Interviewer: A lone histidine sits in a loop at this site, among many lysines and arginines. What protein is this?

Designer: It is an archaeal DUF5615 domain-containing protein, or possibly one domain of it. The structures and the effects on binding we discuss are all computed, not measured.

Interviewer: The target sequence is: MHFKLDENIPLRLERFLKTMNYSVSTVFSENISGINDTDLLSLCTKEDFILVTLDKDFVNLSSVQAHAGIIILRLRSQGIRAVIDAFERIVEKIPLQRAKNHVVIVEEHSIKIRR

The starting minibinder, 85 residues long, is: LLRRRRRRRLRFRLRRRRRRRGRPYYILTLEVGGNTVEVYLFGPRAPQFDEEVVEEFLEELYEDFGFDEDDFFDDEFIERILAAA

Here is the predicted structure of the unmutated complex.
């Protein structure tokens, strides 16, 4: 199971996930920064990657394009602490494998999961 | 085949999870039009699981996933969720 972090995700999250022994990469480390949403999602789908993003537009895109899983961090603050706290909430409440082939919306006080 | 009640499509399951540490939280599962949506509700508003909290949350689900409000979120459905909490 591999997570692909969108360009707006703080790099500290990559380090956090690697510390927890997850397979993870970013658009920066693969030199594809600036890739459009449709192409990013297509790449993730082809490679069986779970996309992690701050961009809520992927909720709508997930309805019209195939994906291997999308985690959307819809937070009031998009700073490093808020992003790490959001991922800790996921891990505490659900196995991260629940994100495979699902849309997961993570907020300060809720987690919403749909196939 | 004529359905007896239209609101029969609005099904849910509500579970309360207790934690050894931290606040309890709710897991709401909804079945609408062949879609299953699972929602974890936590934080300071979870103990105040009242009509305003439920209504706001259902409106967010409608916005996020495109569920028809008329098919999904009537006053009777909200009252059923509140009664189950």
């Amino acid at each position: 199971m591999h997570f692909k972090l969108d360009e707006n995700i703080p790099l500290r999250l990559e380090r956090f996930l690697k510390t927890m022994n997850y397979s993870v990469s970013t658009v920066f480390s693969e030199n594809i920064s600036g890739i459009n949403d449709t192409d990013l999602l297509s790449l993730c789908t082809k490679e069986d990657f779970i996309l992690v993003t701050l961009d809520k537009d992927f909720v709508n895109l997930s309805s019209v394009q195939a994906h291997a899983g999308i985690i959307i961090l819809r937070l009031r603050s998009q700073g490093i602490r808020a992003v790490i706290d959001a991922f800790e909430r996921i891990v505490e409440k659900i196995p991260l494998q629940r994100a495979k082939n699902h849309v997961v919306i993570v907020e300060e006080h809720s987690i919403k999961i749909r196939r | 085949l004529l359905r007896r009640r239209r609101r029969r499509r609005l099904r849910f399951r509500l579970r309360r999870r207790r934690r050894r540490r931290g606040r309890p939280y709710y897991i709401l599962t909804l079945e609408v039009g062949g879609n299953t949506v699972e929602v974890y509700l936590f934080g300071p508003r979870a103990p105040q699981f009242d009509e305003e909290v439920v209504e706001e949350f259902l409106e967010e689900l409608y916005e996020d996933f495109g569920f028809d409000e008329d098919d999904f979120f009537d006053d009777e459905f909200i009252e059923r969720i509140l009664a189950a909490a």

How do they meet?

Designer: The binder's third strand pairs with the target strand beyond that histidine, H109, and its first helix lies over target I105 and K112. Mutations are always in the binder, and the residues they touch are the target's. Each design is compared with the reference, the best so far.

Interviewer: Take V39I/L41F/F42Q/D64P. V39 rests on K112 and L41 grazes H109 and S110. F42 nestles among R89, K93 and E108 through I111, while D64 touches I105 and forms salt bridges with target R74 and K112. What happens?

Designer: Predicted binding is far weaker, with no reliable pose. Losing a well-surrounded aromatic ring could explain it, as could putting proline in a helix.

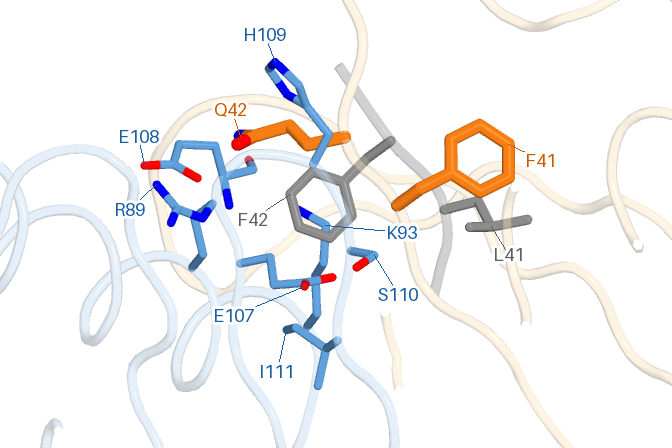
F42Q and L41F near target R89, K93 and H109, with old side chains gray, new ones orange and target residues blue. Here and below, any dashes link polar atoms that lie close in one sampled model; a bond that most other predictions lack is treated as absent in the text.

Interviewer: What about Y25F/E38A/F42L/L61H? Besides F42, this changes Y25 against K93, E38 in a salt bridge with R98, and L61 against K112.

Designer: Computed binding goes down sharply, and the binder finds no convincing position. Leucine is hydrophobic but may not replace a flat ring, though any of the four could contribute.

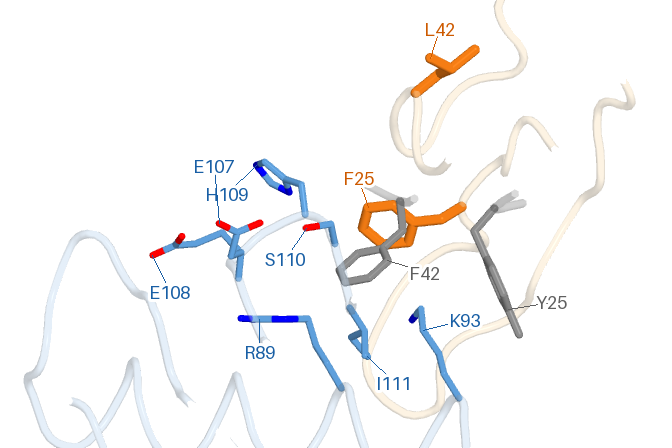
F42L and Y25F near target R89, K93 and H109.

Interviewer: Y25E/F42Q/D64M/F65E alters three of those positions, plus F65, which lies across I105, K112 and R114. How does it fare?

Designer: The modelled interaction gets much weaker, and the pose is uncertain. Three aromatic rings and a bridging acid disappear together, probably too much for added negative charge to offset.

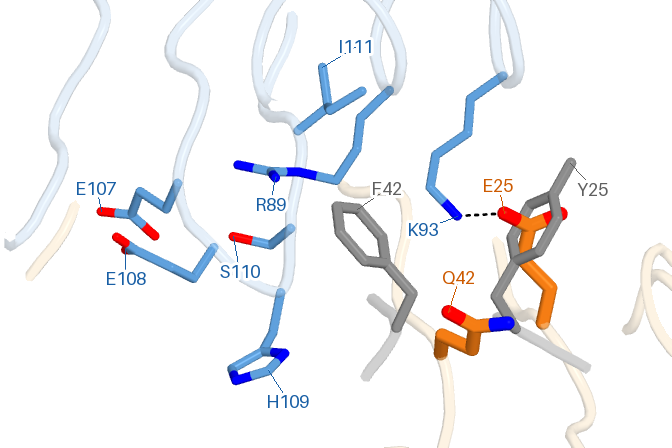
F42Q and Y25E beside target R89, K93 and H109.

Interviewer: In Y25F/E60R, Y25 starts against K93, and E60 pairs with K112 while sitting near the like-charged E107. What follows?

Designer: Predicted binding is weaker. F25 still touches K93, and R60 pairs with E107 but approaches the positive R74 of the target. Binder R19 loses its salt bridge to E92, and Y40 leaves K93. The charge reversal seems to trade one repulsion for another.

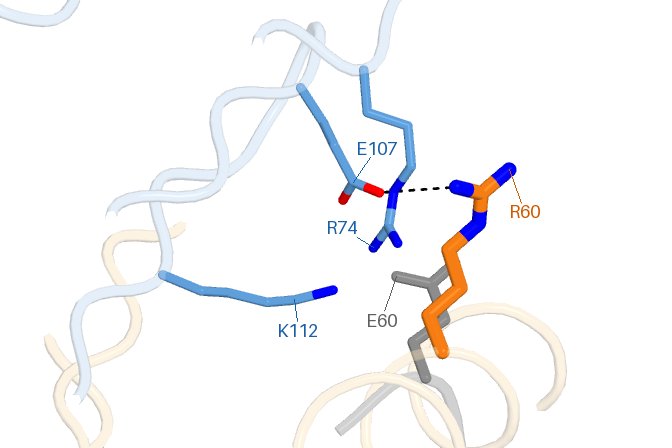
E60R among target R74, E107 and K112.

Interviewer: And Y25I/N35Q/E60R/L61V? Y25 touches K93, E60 and L61 both meet K112, and N35 has no lasting contact.

Designer: Computed binding goes up, and this becomes the reference. I25 and V61 keep their predecessors' partners, while R60 again sits near target R74. Q35 hydrogen-bonds to R114, and binder R17 to the backbone of K93. Glutamine's extra reach plausibly helps, but no mutation is isolated.

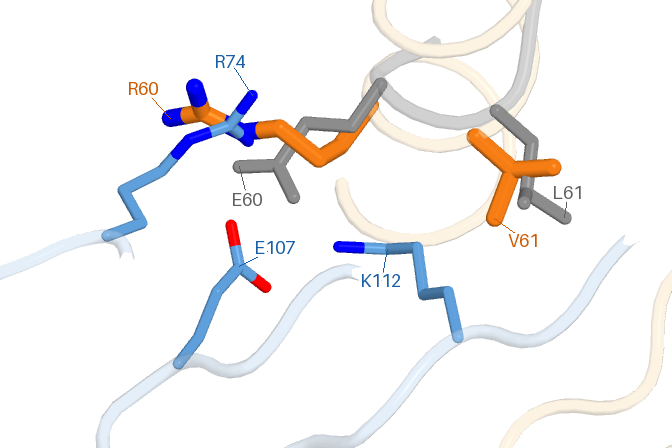
E60R and L61V with target R74, E107 and K112.

Interviewer: R6E/R45Y changes two loop residues, neither in steady contact with the target. What comes of it?

Designer: The modelled interaction gets far weaker. Neither new residue makes a steady contact, yet the pose shifts, separating Q35 from R114 and V61 from K112. Local contacts don't explain why.

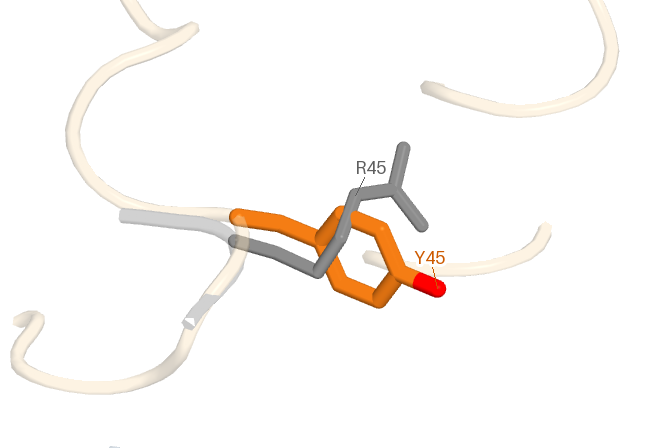
R45Y, with no target residue close enough to draw.

Interviewer: Consider R17D/F42S/G43Q/F65W. R17 bonds to the K93 backbone, G43 brushes H109, and the phenylalanines occupy their patches around H109 and I105.

Designer: Predicted binding is much weaker, with no trustworthy arrangement of the chains. Serine probably leaves a gap, and tryptophan may crowd its neighbours.

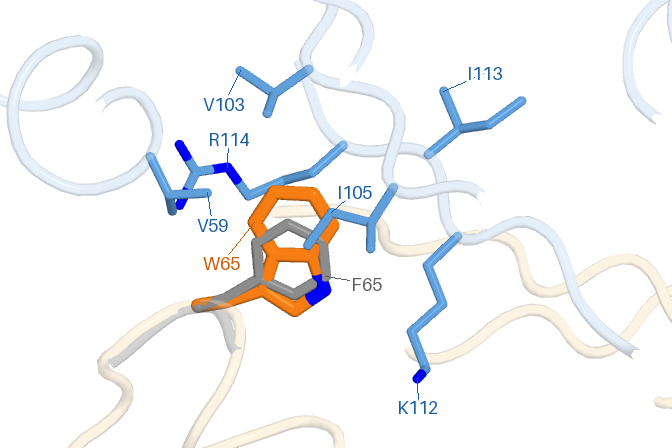
F65W beside target V59, I105, K112 and R114.

Interviewer: What of V32R/P44A? V32 has no regular partner, and P44 leans on H109.

Designer: Computed binding goes down. Neither new residue holds a contact, and Q35 loses its bond to R114. Alanine offers the histidine less surface, but arginine at 32 might equally disturb the binder's sheet.

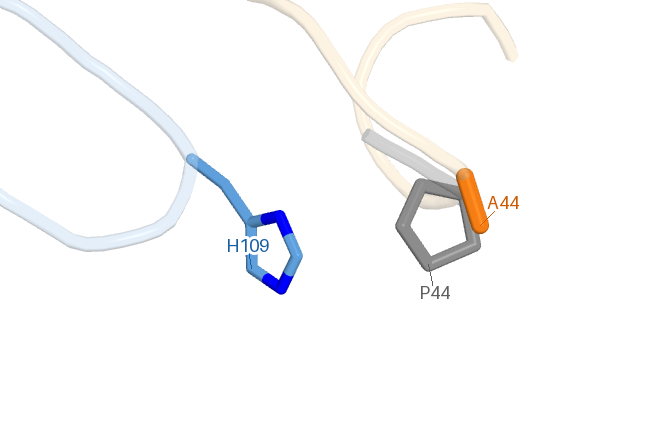
P44A next to target H109.

Interviewer: In V39K/Y40W/D64E/F65Y, V39, D64 and F65 all start against K112. Y40 touches I94 and I113 and pairs its backbone with I111. What is the result?

Designer: The modelled interaction gets much weaker, leaving no dependable pose. Lysine at 39 could repel K112, and the other three, though chemically conservative, all need more room.

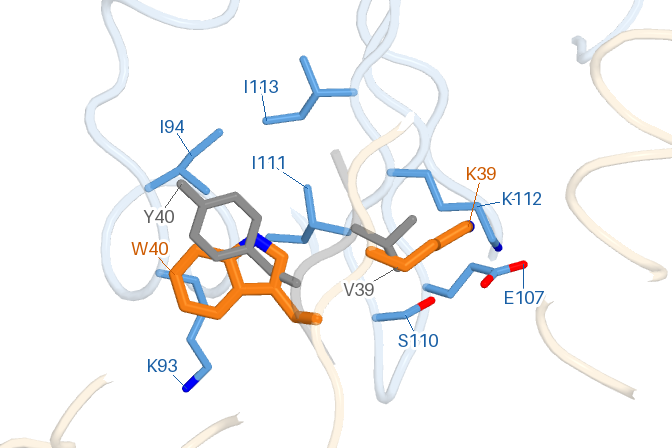
Y40W and V39K near target I94, I111, K112 and I113.

Interviewer: Y40E/L41N/F42T/P44A covers the stretch running from the target's isoleucines to H109. How does that go?

Designer: Predicted binding is far weaker, and no pose is credible. These smaller, mostly polar side chains presumably cannot cover the hydrophobic surface that the two rings do.

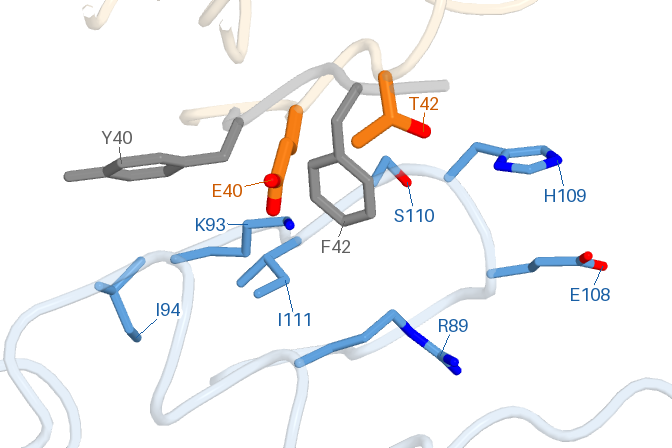
F42T and Y40E near target K93, I94, H109 and I111.

Interviewer: Now R19Y/V37T/E38D/F65L. R19 sits near the like-charged K93, V37 touches R114, E38 pairs with R98, and F65 spans I105, K112 and R114.

Designer: Computed binding drops steeply. Yet T37, D38 and L65 keep those partners, and Y19 hydrogen-bonds to E92. Q35 does lose its bond to R114, but the contacts hardly account for so large a fall.

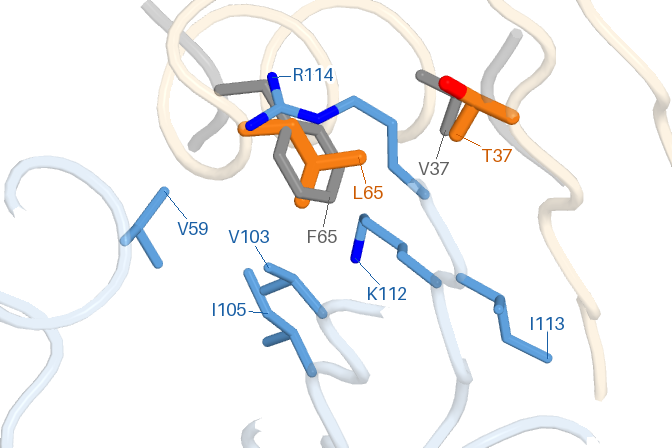
F65L and V37T beside target I105, K112 and R114.

Interviewer: How about R19D/I25Y/Q35E/Y62K? R19 and I25 are by K93, Q35 bonds to R114, and Y62 has no steady partner.

Designer: Predicted binding is about the same, so the reference stays. D19 lands near the negative E92, Y25 touches K93, and E35 only skims R114. R17 loses its backbone bond, while Y40 gains K93 and I111 but leaves I113. Gains and losses may cancel.

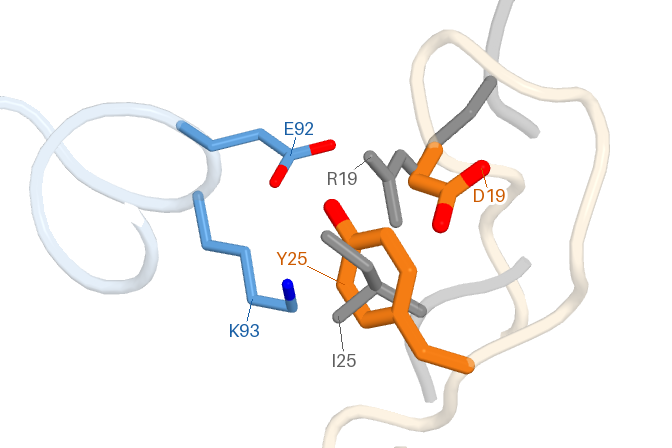
R19D and I25Y with target E92 and K93.

Interviewer: R19P/F65P replaces that arginine near K93 and the ring over I105, K112 and R114. Which way does it go?

Designer: The modelled interaction gets weaker. Neither proline keeps a contact, and Q35 and V61 lose theirs, although binder D75 now pairs with target R74 and K112. Proline may distort both the strand and the helix.

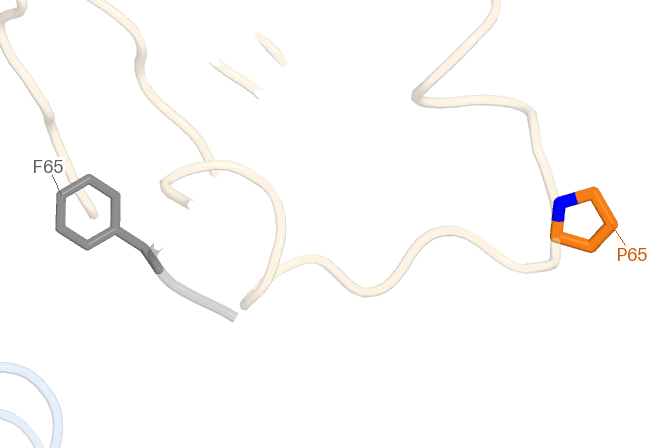
F65P, with no target residue within drawing range.

Interviewer: And R17N/F65M, changing the same ring and the arginine bonded to the K93 backbone?

Designer: Computed binding goes down. M65 reaches the same three residues, but N17 makes no lasting contact and the Q35 bond disappears. Asparagine is probably too short, and flexible methionine may fit less snugly than a ring.

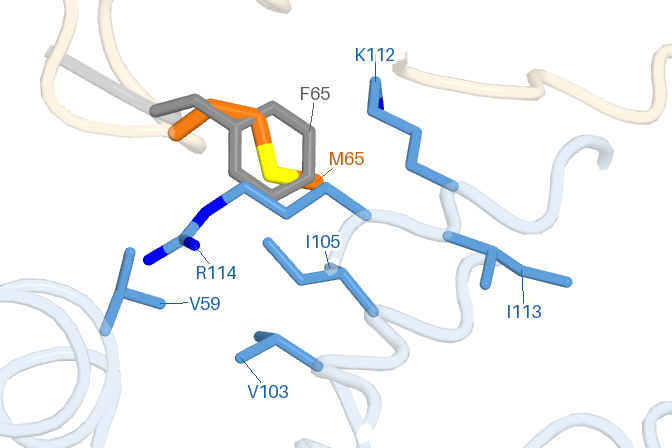
F65M against target I105, K112 and R114.

Interviewer: Take I25V/E38D/F42V/D64E. I25 and F42 share K93, E38 pairs with R98, and D64 bridges target R74 and K112.

Designer: Predicted binding is much weaker, without a settled pose. Every charge is preserved, which suggests that size and shape matter, perhaps especially at 42.

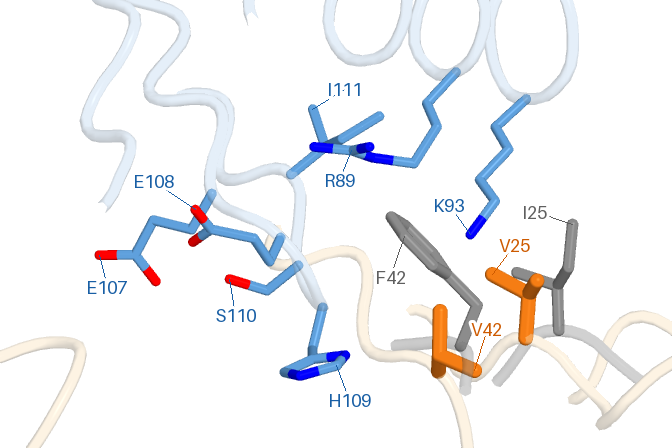
F42V and I25V near target R89, K93 and H109.

Interviewer: With E38A/R60E, the old residues are the acid paired with R98 and the arginine near target R74. What happens?

Designer: Computed binding is essentially unchanged, and the reference stands. A38 gives up the salt bridge but keeps its backbone bond to I113. E60 pairs with K112, close to E107. Either the changes offset each other or neither charge matters much.

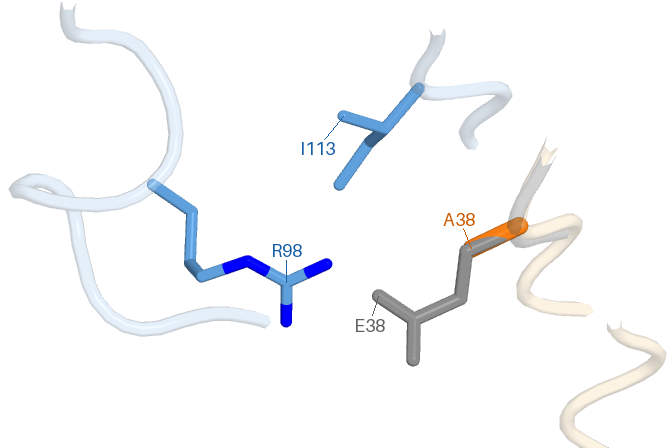
E38A beside target R98 and I113.

Interviewer: What about R19D/L41I/P44A/D68T? R19 is near K93, L41 grazes H109 and S110, P44 rests on H109, and D68 has no steady contact.

Designer: The modelled interaction gets stronger, giving a new reference. D19 forms a salt bridge with K93. I41 and A44 only brush H109, T68 stays free, and R17 loses its bond, but binder R45 now meets H109 and F57 meets S110. Turning repulsion into attraction may help, though the earlier D19 design makes no such bridge and gains nothing.

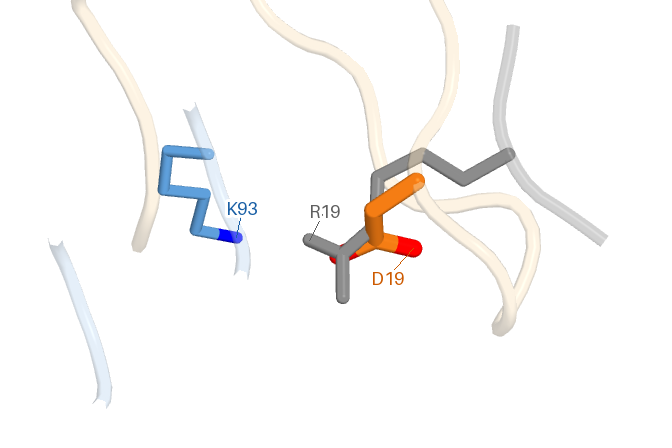
R19D next to target K93.

Interviewer: In I25E/D70E, I25 by now only just reaches K93, and D70 has no regular partner. What is the effect?

Designer: Predicted binding is stronger, and both mutations are kept. E25 lies along K93 and forms a salt bridge with it, while D19 gives up its own and R17 regains the backbone bond. Glutamate can match both the lysine's hydrocarbon stem and its charged tip. It is the likelier contributor, since E70 makes no steady contact, though it does not rescue the earlier design that also loses F42, D64 and F65.

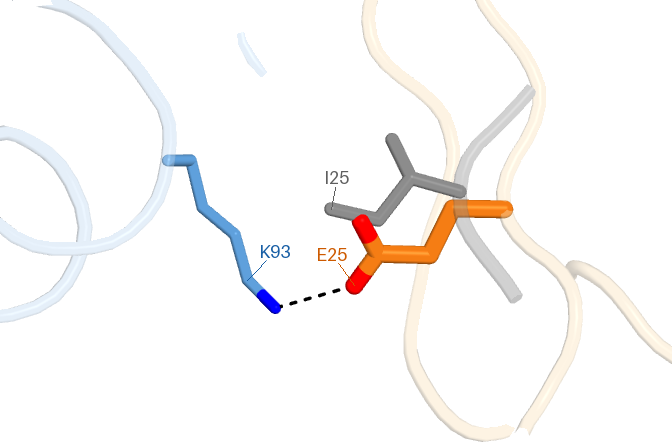
I25E beside target K93.

Interviewer: Which design is best overall?

Designer: That one, with a confidently modelled interface and far stronger predicted binding than the start. It carries R19D/Y25E/N35Q/L41I/P44A/E60R/L61V/D68T/D70E.

Its sequence is: LLRRRRRRRLRFRLRRRRDRRGRPEYILTLEVGGQTVEVYIFGARAPQFDEEVVEEFLERVYEDFGFTEEDFFDDEFIERILAAA

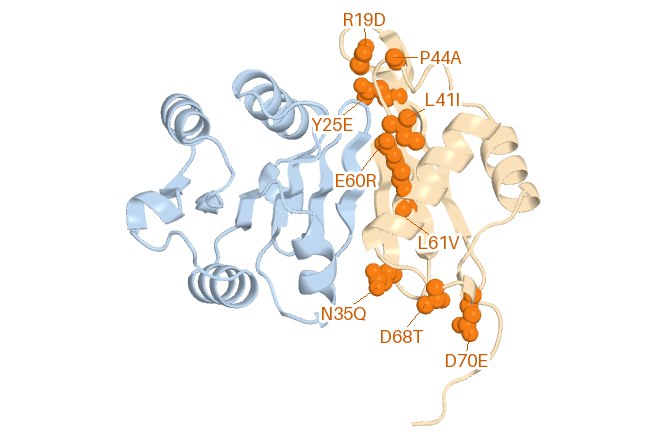
The final complex, with the target pale blue, the binder pale orange and side chains that differ from the start as orange spheres.

Interviewer: So what does this target want from a binder?

Designer: The predictions favor a strand whose backbone pairs with target H109, I111 and I113, supported by three aromatic side chains. Binder Y40 covers the isoleucines, F42 fits among R89, K93 and H109, and F65 lies over target V59, I105, K112 and R114. Small hydrophobic residues at binder 37, 39 and 61 rest against R114 and K112.

Around that core, they favor well-placed polar groups: aspartate at 64 for target K56, R74 and K112, glutamate at 25 for K93, and glutamine at 35 and arginine at 17 for hydrogen bonds. The charges at 38 and 60 look more negotiable.

They argue against replacing Y40, F42, D64 or F65, even conservatively, and against proline in the contacting helix. Every design that changes one of those four has weaker predicted binding, though always alongside other mutations, so each position's share remains an inference.